Student: Which surface of the target, a Bacteroidota histidine kinase, does this nanobody cover?

Target sequence: MNKNGEIIIIEDDADDQFILEEAFEVLGYSNARRYFPDGEVALEYLHSTDKLPFLILSDINLPRLSGFELREKLNNDAELKLKCIPYLYFTTALNHKVVIDAYSTSAQGFFVKPNNFDELRDTLRVIMDYWTKCAAPNNF

Starting nanobody: DVQLQESGGGLVQAGGSLRLSCAASGSLSTMFGVGWWRQAPGKEREFVARISALGRIVLADSVKGRFTISIDSAENTLALQMNRLKPEDTAVYYCFARNFRYYWGQGTQVTVSS

Tutor: It covers an acidic helix running through Asp15 to Val26, plus a neighbouring loop and helix from Lys113 to Leu120. The binder's Arg56 and Arg98 pair with the acids, while its Phe32 and Phe100 lie between the two stretches. Numbering is sequential along each chain, with no antibody scheme. All structures and outcomes here are computed, and none has experimental support.

Student: Each candidate is compared with the parent, the best design so far. Can I order Arg56→Tyr with Asn99→Gly without losing binding?

Tutor: No, predicted binding drops sharply. In the parent, Arg56 forms salt bridges with target Glu22 and Glu25, and Asn99 hydrogen-bonds to the backbone of target Asn115. Tyrosine lacks the charge and glycine the side chain, but the candidate cannot be placed reliably, so the cause is uncertain.

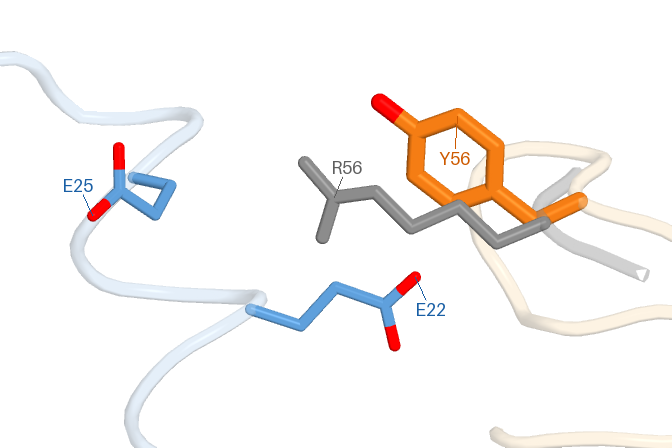
Arg56→Tyr beside target Glu22 and Glu25, with the old side chain gray, the new one orange and target residues blue. Each close-up shows one of several predicted models, with close polar atoms joined by dashes; the description keeps to bonds found in a majority of the models.

Student: Does Phe32→Tyr with Leu54→Tyr weaken or strengthen the grip?

Tutor: It greatly weakens the predicted grip, leaving no trustworthy bound arrangement. The parent's Phe32 sits against target Ile19, Phe117 and Leu120, and its Leu54 against Glu22, Val26 and Phe117. These largely greasy sites may resist extra bulk or a hydroxyl.

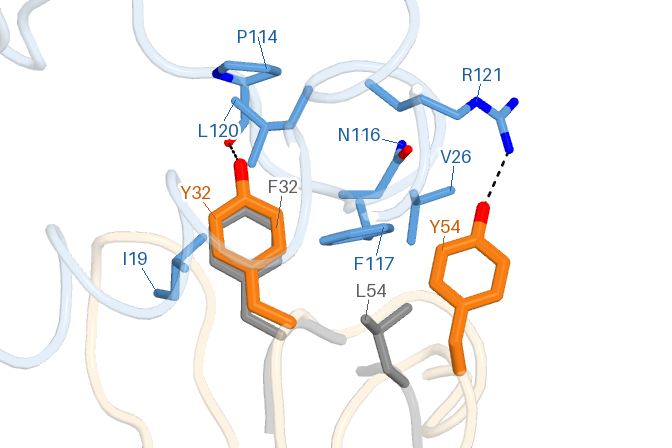
Phe32→Tyr and Leu54→Tyr near target Ile19, Val26, Phe117 and Leu120.

Student: Keep or cut Thr30→Asn, Met31→Leu, Phe32→Ala and Gly33→Ile, all in CDR1?

Tutor: Keep; predicted binding improves, and this becomes the parent. Ala32 retains only target Ile19 and Phe117, but Ile33 reaches target Phe18 and Ile19, where glycine offers no steady contact. Asn30 preserves the backbone hydrogen bond to target Phe117, which position 31 still only grazes. The new hydrophobic packing plausibly offsets the lost ring, though this candidate cannot apportion credit.

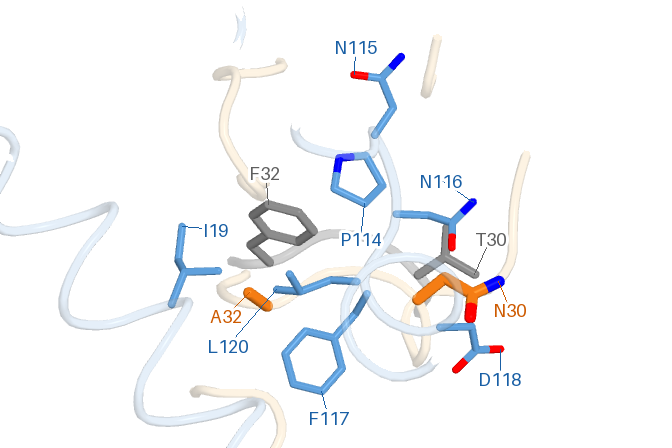
Phe32→Ala and Thr30→Asn near target Ile19, Asn116 and Phe117.

Student: How does Asn99→Thr, in CDR3, affect the bound state?

Tutor: The modelled bound state is stabilised, and Thr99 joins the parent. Threonine still rests on target Asn115 and Asn116 but gives up the hydrogen bond to the Asn115 backbone. A few contacts elsewhere also disappear, so the contacts do not explain the gain.

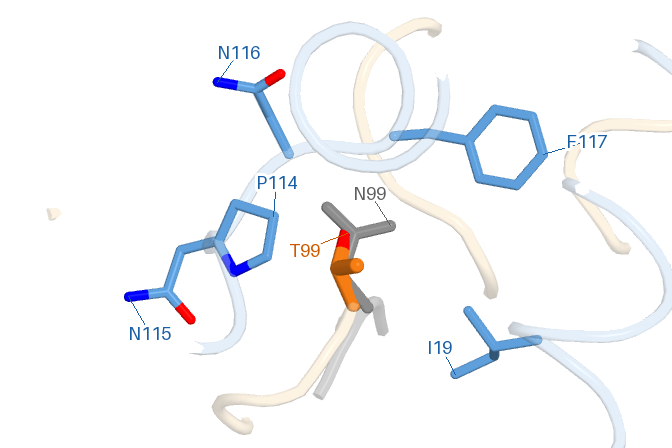
Asn99→Thr beside target Asn115 and Asn116.

Student: Can I safely order Arg98→Tyr with Phe100→Val?

Tutor: No, binding is expected to fall steeply. Tyr98 hydrogen-bonds to target Asp16 but forfeits arginine's salt bridges with Asp15 and Asp16. The parent's Phe100 fills a target pocket lined by Asp16, Ile19, Leu20, Phe90, Lys113, Pro114 and Leu120, whereas valine meets only Lys113 and Asn115. Either loss could matter.

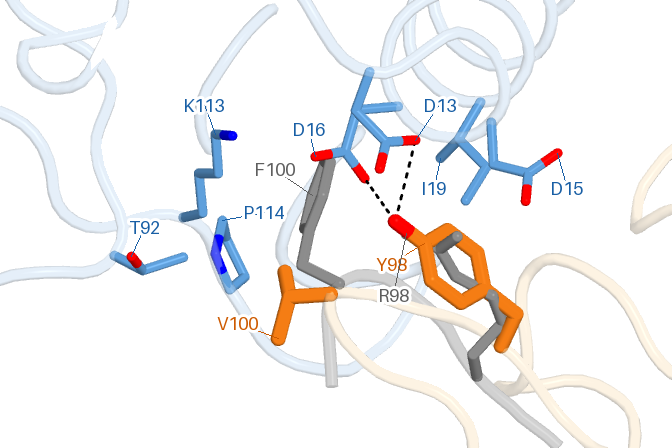
Phe100→Val and Arg98→Tyr near target Asp15, Asp16 and Lys113.

Student: Does Thr99→Glu with Phe100→Ile tighten or loosen the hold?

Tutor: It loosens the predicted hold severely, with no dependable placement to inspect. Glutamate brings a charge to where threonine touches target Asn115 and Asn116, and isoleucine may underfill the ring's pocket, but both explanations are conjecture.

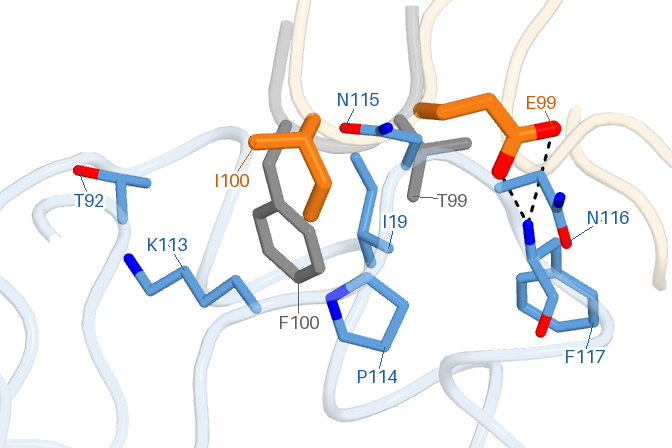
Phe100→Ile and Thr99→Glu near target Ile19, Lys113 and Asn115.

Student: What is your call on Asn30→Ser, Arg50→Gln, Arg101→Lys and Tyr103→Phe?

Tutor: Cut; computed binding worsens. Ser30 keeps the backbone bond to target Phe117, Lys101 adds a backbone hydrogen bond with target Asn115, and position 103 remains peripheral. Gln50 loses arginine's faint contact with target Asp15 and Phe18. Removing positive charge near an acidic helix may hurt, but the contacts offer no clear cause.

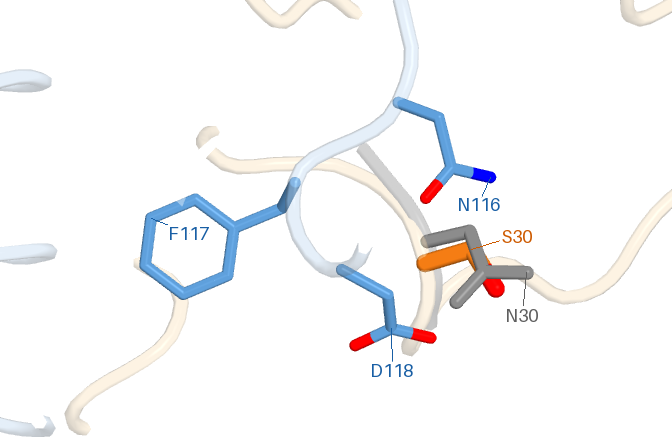
Asn30→Ser beside target Asn116, Phe117 and Asp118.

Student: What happens to the bound state with Arg50→Pro, Leu54→Val, Phe100→Trp and Tyr103→Arg?

Tutor: It is predicted to be strongly destabilised, and no reliable complex emerges. Proline could distort CDR2, valine could reach less of target Glu22, Glu25 and Val26, and tryptophan could overfill the pocket. Their effects cannot be separated.

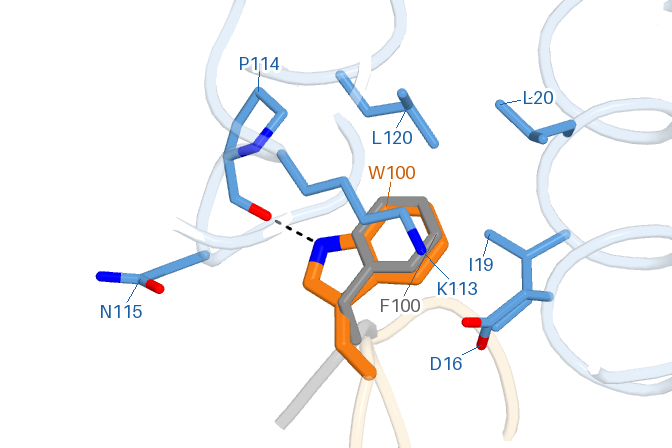
Phe100→Trp among target Asp16, Ile19, Leu20 and Leu120.

Student: Can I order Asn30→Ser, Ala32→Leu, Ala53→Gln and Thr99→Ile without worrying?

Tutor: No, expected binding is far poorer. Ser30 loses the backbone bond to target Phe117 here, while Leu32 and Ile99 gain contact with that residue and Gln53 stays against it. Three enlarged side chains around one ring may crowd it and displace CDR1.

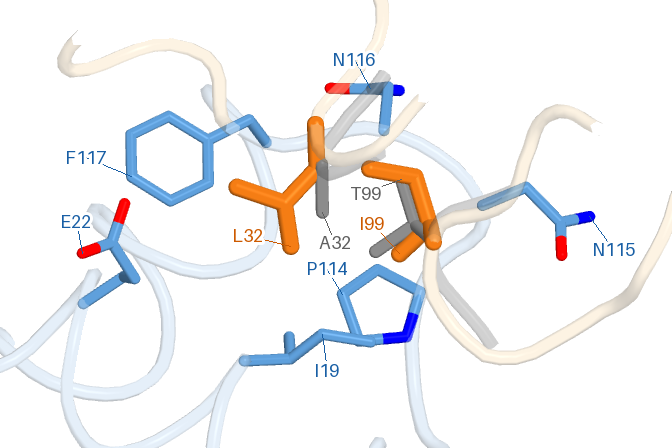
Thr99→Ile and Ala32→Leu near target Ile19, Asn116 and Phe117.

Student: Is the grip stronger or weaker with Thr99→His?

Tutor: Weaker, by prediction. Histidine adds hydrogen bonds to the backbones of target Pro114 and Asn116 and reaches Phe117 and Leu120. However, binder Phe100 loses target Phe90 and Pro114, and binder Ile33 loses target Ile19. The larger residue seems to gain its contacts at its neighbours' expense.

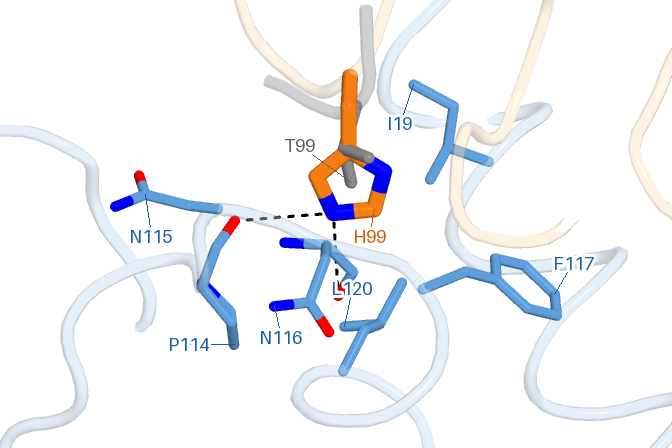
Thr99→His beside target Pro114, Asn116, Phe117 and Leu120.

Student: Keep or cut Thr99→Tyr with Tyr103→Arg?

Tutor: Cut; modelled binding worsens greatly. Tyr99 bonds to the same target backbones as histidine, while binder Phe100 loses target Leu20 and Pro114. Arg103 drops a marginal contact with target Asn115. Bulk at 99 again appears to unseat the ring, though the second edit may contribute.

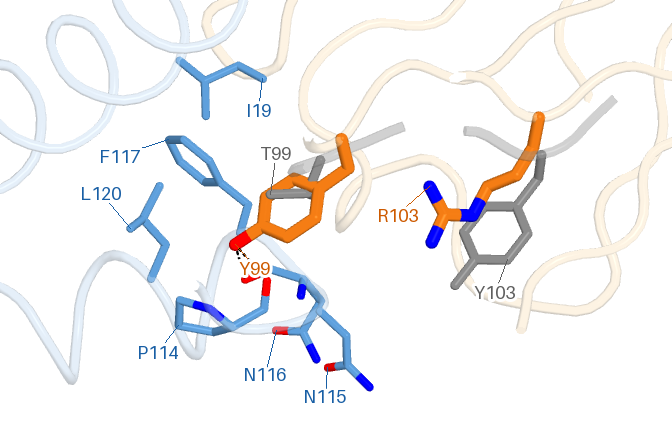
Thr99→Tyr and Tyr103→Arg with target Pro114, Asn115 and Asn116.

Student: How would you characterise the bound state with Asn30→Ser and Thr99→Asn?

Tutor: It is destabilised in the prediction. Ser30 holds the backbone bond to target Phe117, and Asn99 recovers its hydrogen bond to target Asn115. The result agrees with the earlier preference for threonine, although the contacts do not reveal why.

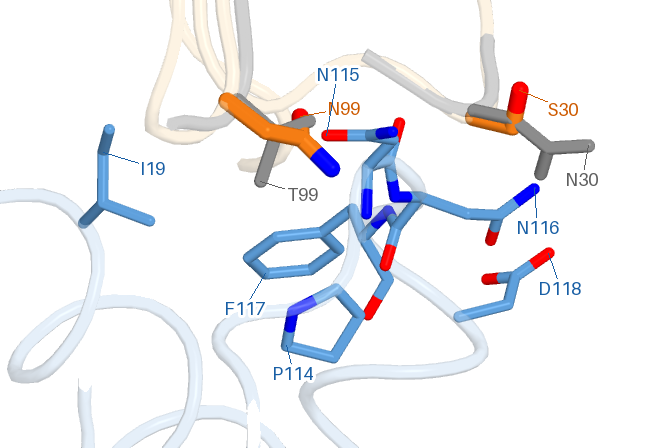
Thr99→Asn and Asn30→Ser near target Asn115, Asn116 and Phe117.

Student: Can I order Phe100→His and expect binding to hold?

Tutor: No, predicted binding drops. Histidine hydrogen-bonds to target Asp16 and still touches Lys113 and Pro114, but loses Ile19, Leu20, Phe90 and Leu120. A polar bond apparently cannot replace packing against the pocket's hydrophobic lining.

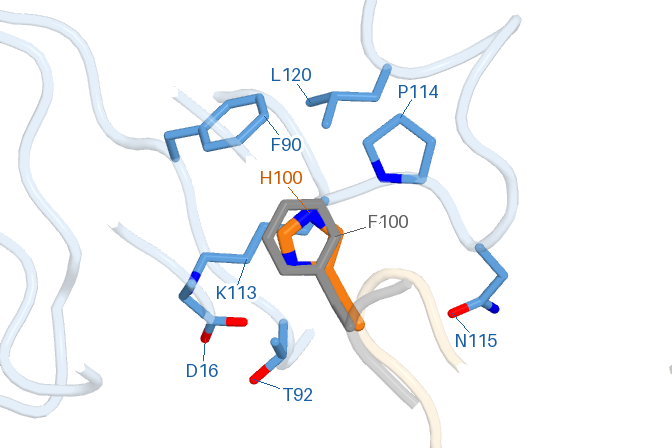
Phe100→His among target Asp16, Phe90, Lys113 and Pro114.

Student: Do Asn30→Lys, Ala32→Ser, Arg98→Gln and Arg101→Met strengthen or weaken the grip?

Tutor: They weaken the computed grip. Lys30, Ser32 and Met101 retain their respective target partners, Phe117, Ile19 and Asn115. Gln98 touches target Ile19 but loses the salt bridges to Asp15 and Asp16. That lost charge pairing is the likeliest cause, though it is not isolated.

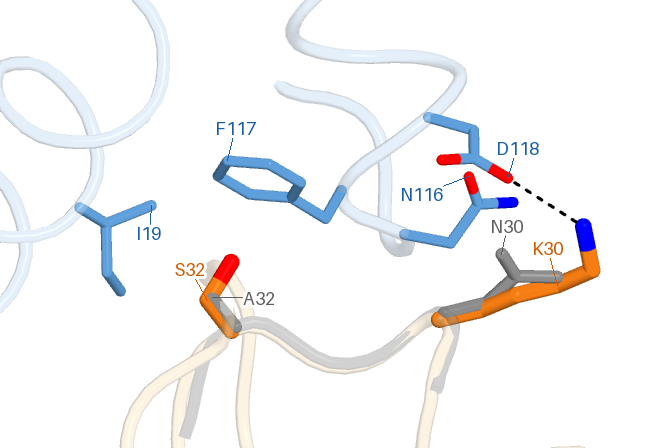
Asn30→Lys and Ala32→Ser near target Ile19, Asn116 and Phe117.

Student: Give me a call on Val58→Asn with Tyr102→Glu.

Tutor: Keep; predicted binding improves, and both edits enter the parent. Position 58 has no steady target contact before or after, and Glu102 gives up tyrosine's slight brush with target Asp15. Binder Ile33 now touches that aspartate, but the contacts hardly explain the gain, which may be indirect.

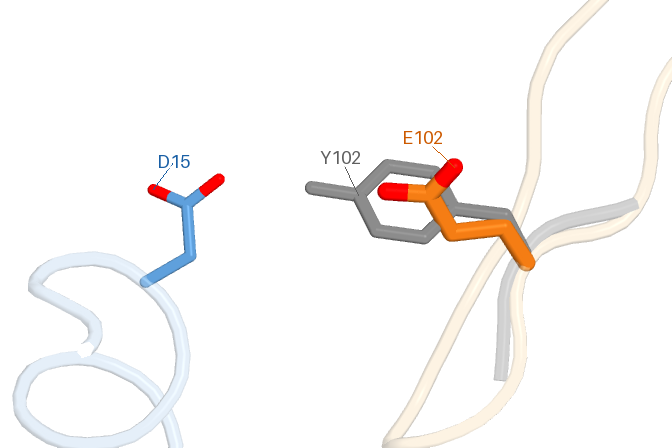
Tyr102→Glu with target Asp15.

Student: What does Phe100→Gln do to the bound state?

Tutor: The modelled complex is heavily destabilised. Glutamine touches target Lys113 and Asn115, with a backbone hydrogen bond to the latter, but leaves the hydrophobic lining behind. As with histidine, a polar side chain seems a poor match for this pocket.

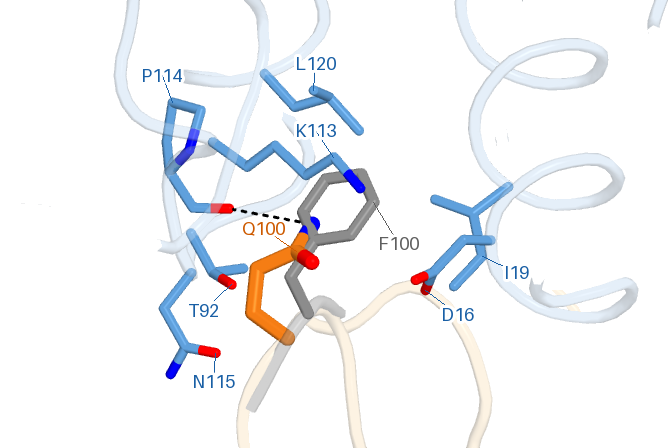
Phe100→Gln near target Ile19, Lys113, Asn115 and Leu120.

Student: Can I order Leu54→Pro without sacrificing binding?

Tutor: No, binding is predicted to fall a long way. Proline still meets target Glu22 and Val26, but loses Glu25 and the backbone hydrogen bond to Glu22, having no amide hydrogen to donate. Binder Ala53 also loses its bond to that glutamate, and binder Arg50 its salt bridge with target Asp15, suggesting a wider disturbance of CDR2.

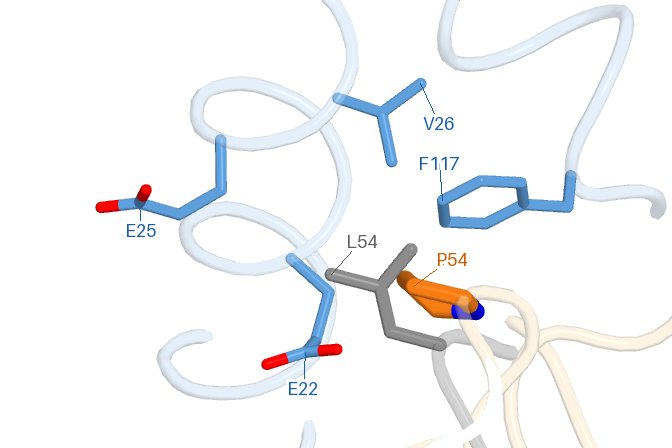
Leu54→Pro beside target Glu22, Glu25 and Val26.

Student: Does Ile33→Gly weaken or strengthen the grip?

Tutor: It weakens the predicted grip. Isoleucine lies against target Asp15, Phe18 and Ile19, and glycine holds none of them. This lone reversal supports the idea that Ile33 contributes to the earlier CDR1 gain.

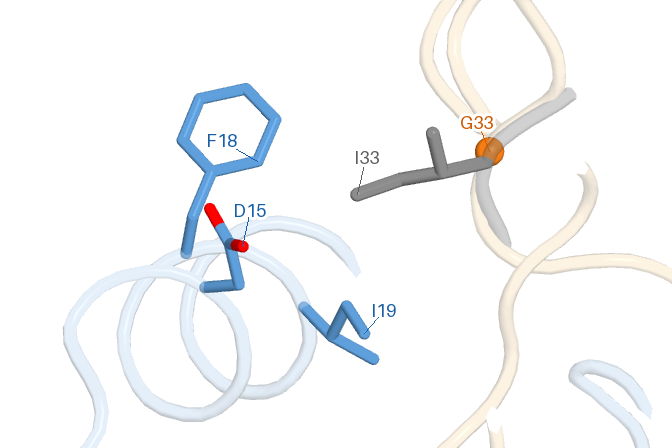
Ile33→Gly beside target Asp15, Phe18 and Ile19.

Student: Which design comes out best overall?

Tutor: The current parent, carrying Thr30→Asn, Met31→Leu, Phe32→Ala, Gly33→Ile, Val58→Asn, Asn99→Thr and Tyr102→Glu. Its predicted binding is far better than the starting nanobody's, and its interface is modelled with confidence.

Final sequence: DVQLQESGGGLVQAGGSLRLSCAASGSLSNLAIVGWWRQAPGKEREFVARISALGRINLADSVKGRFTISIDSAENTLALQMNRLKPEDTAVYYCFARTFREYWGQGTQVTVSS

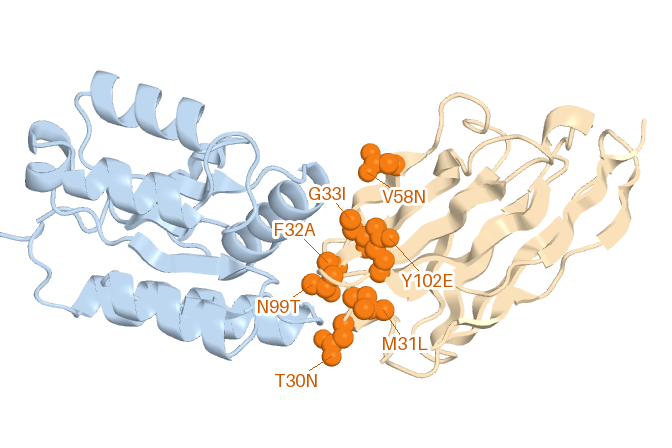
The whole final complex, with the target pale blue, the binder pale orange and side chains that differ from the start as orange spheres.

Student: So what does this target want from a binder?

Tutor: The predictions favor phenylalanine at binder position 100, seated among target Ile19, Leu20, Phe90 and Leu120, and a hydrophobic side chain such as isoleucine at 33, over target Phe18 and Ile19. Beside these, compact threonine is preferred at 99, and alanine suffices at 32.

The favored design also meets the acidic helix with positive charge: binder Arg50 pairs with target Asp15, Arg98 with target Asp15 and Asp16, and Arg56 with target Glu22 and Glu25, although these arginines are only ever edited alongside other residues. Backbone hydrogen bonds tie binder position 30 to target Phe117, and positions 53 and 54 to target Glu22.

The predictions argue against polar replacements at 100, bulky residues at 99, proline at 54 and, less certainly, removing those arginines. An added hydrogen bond appears to be a poor trade when it costs packing in the hydrophobic pocket.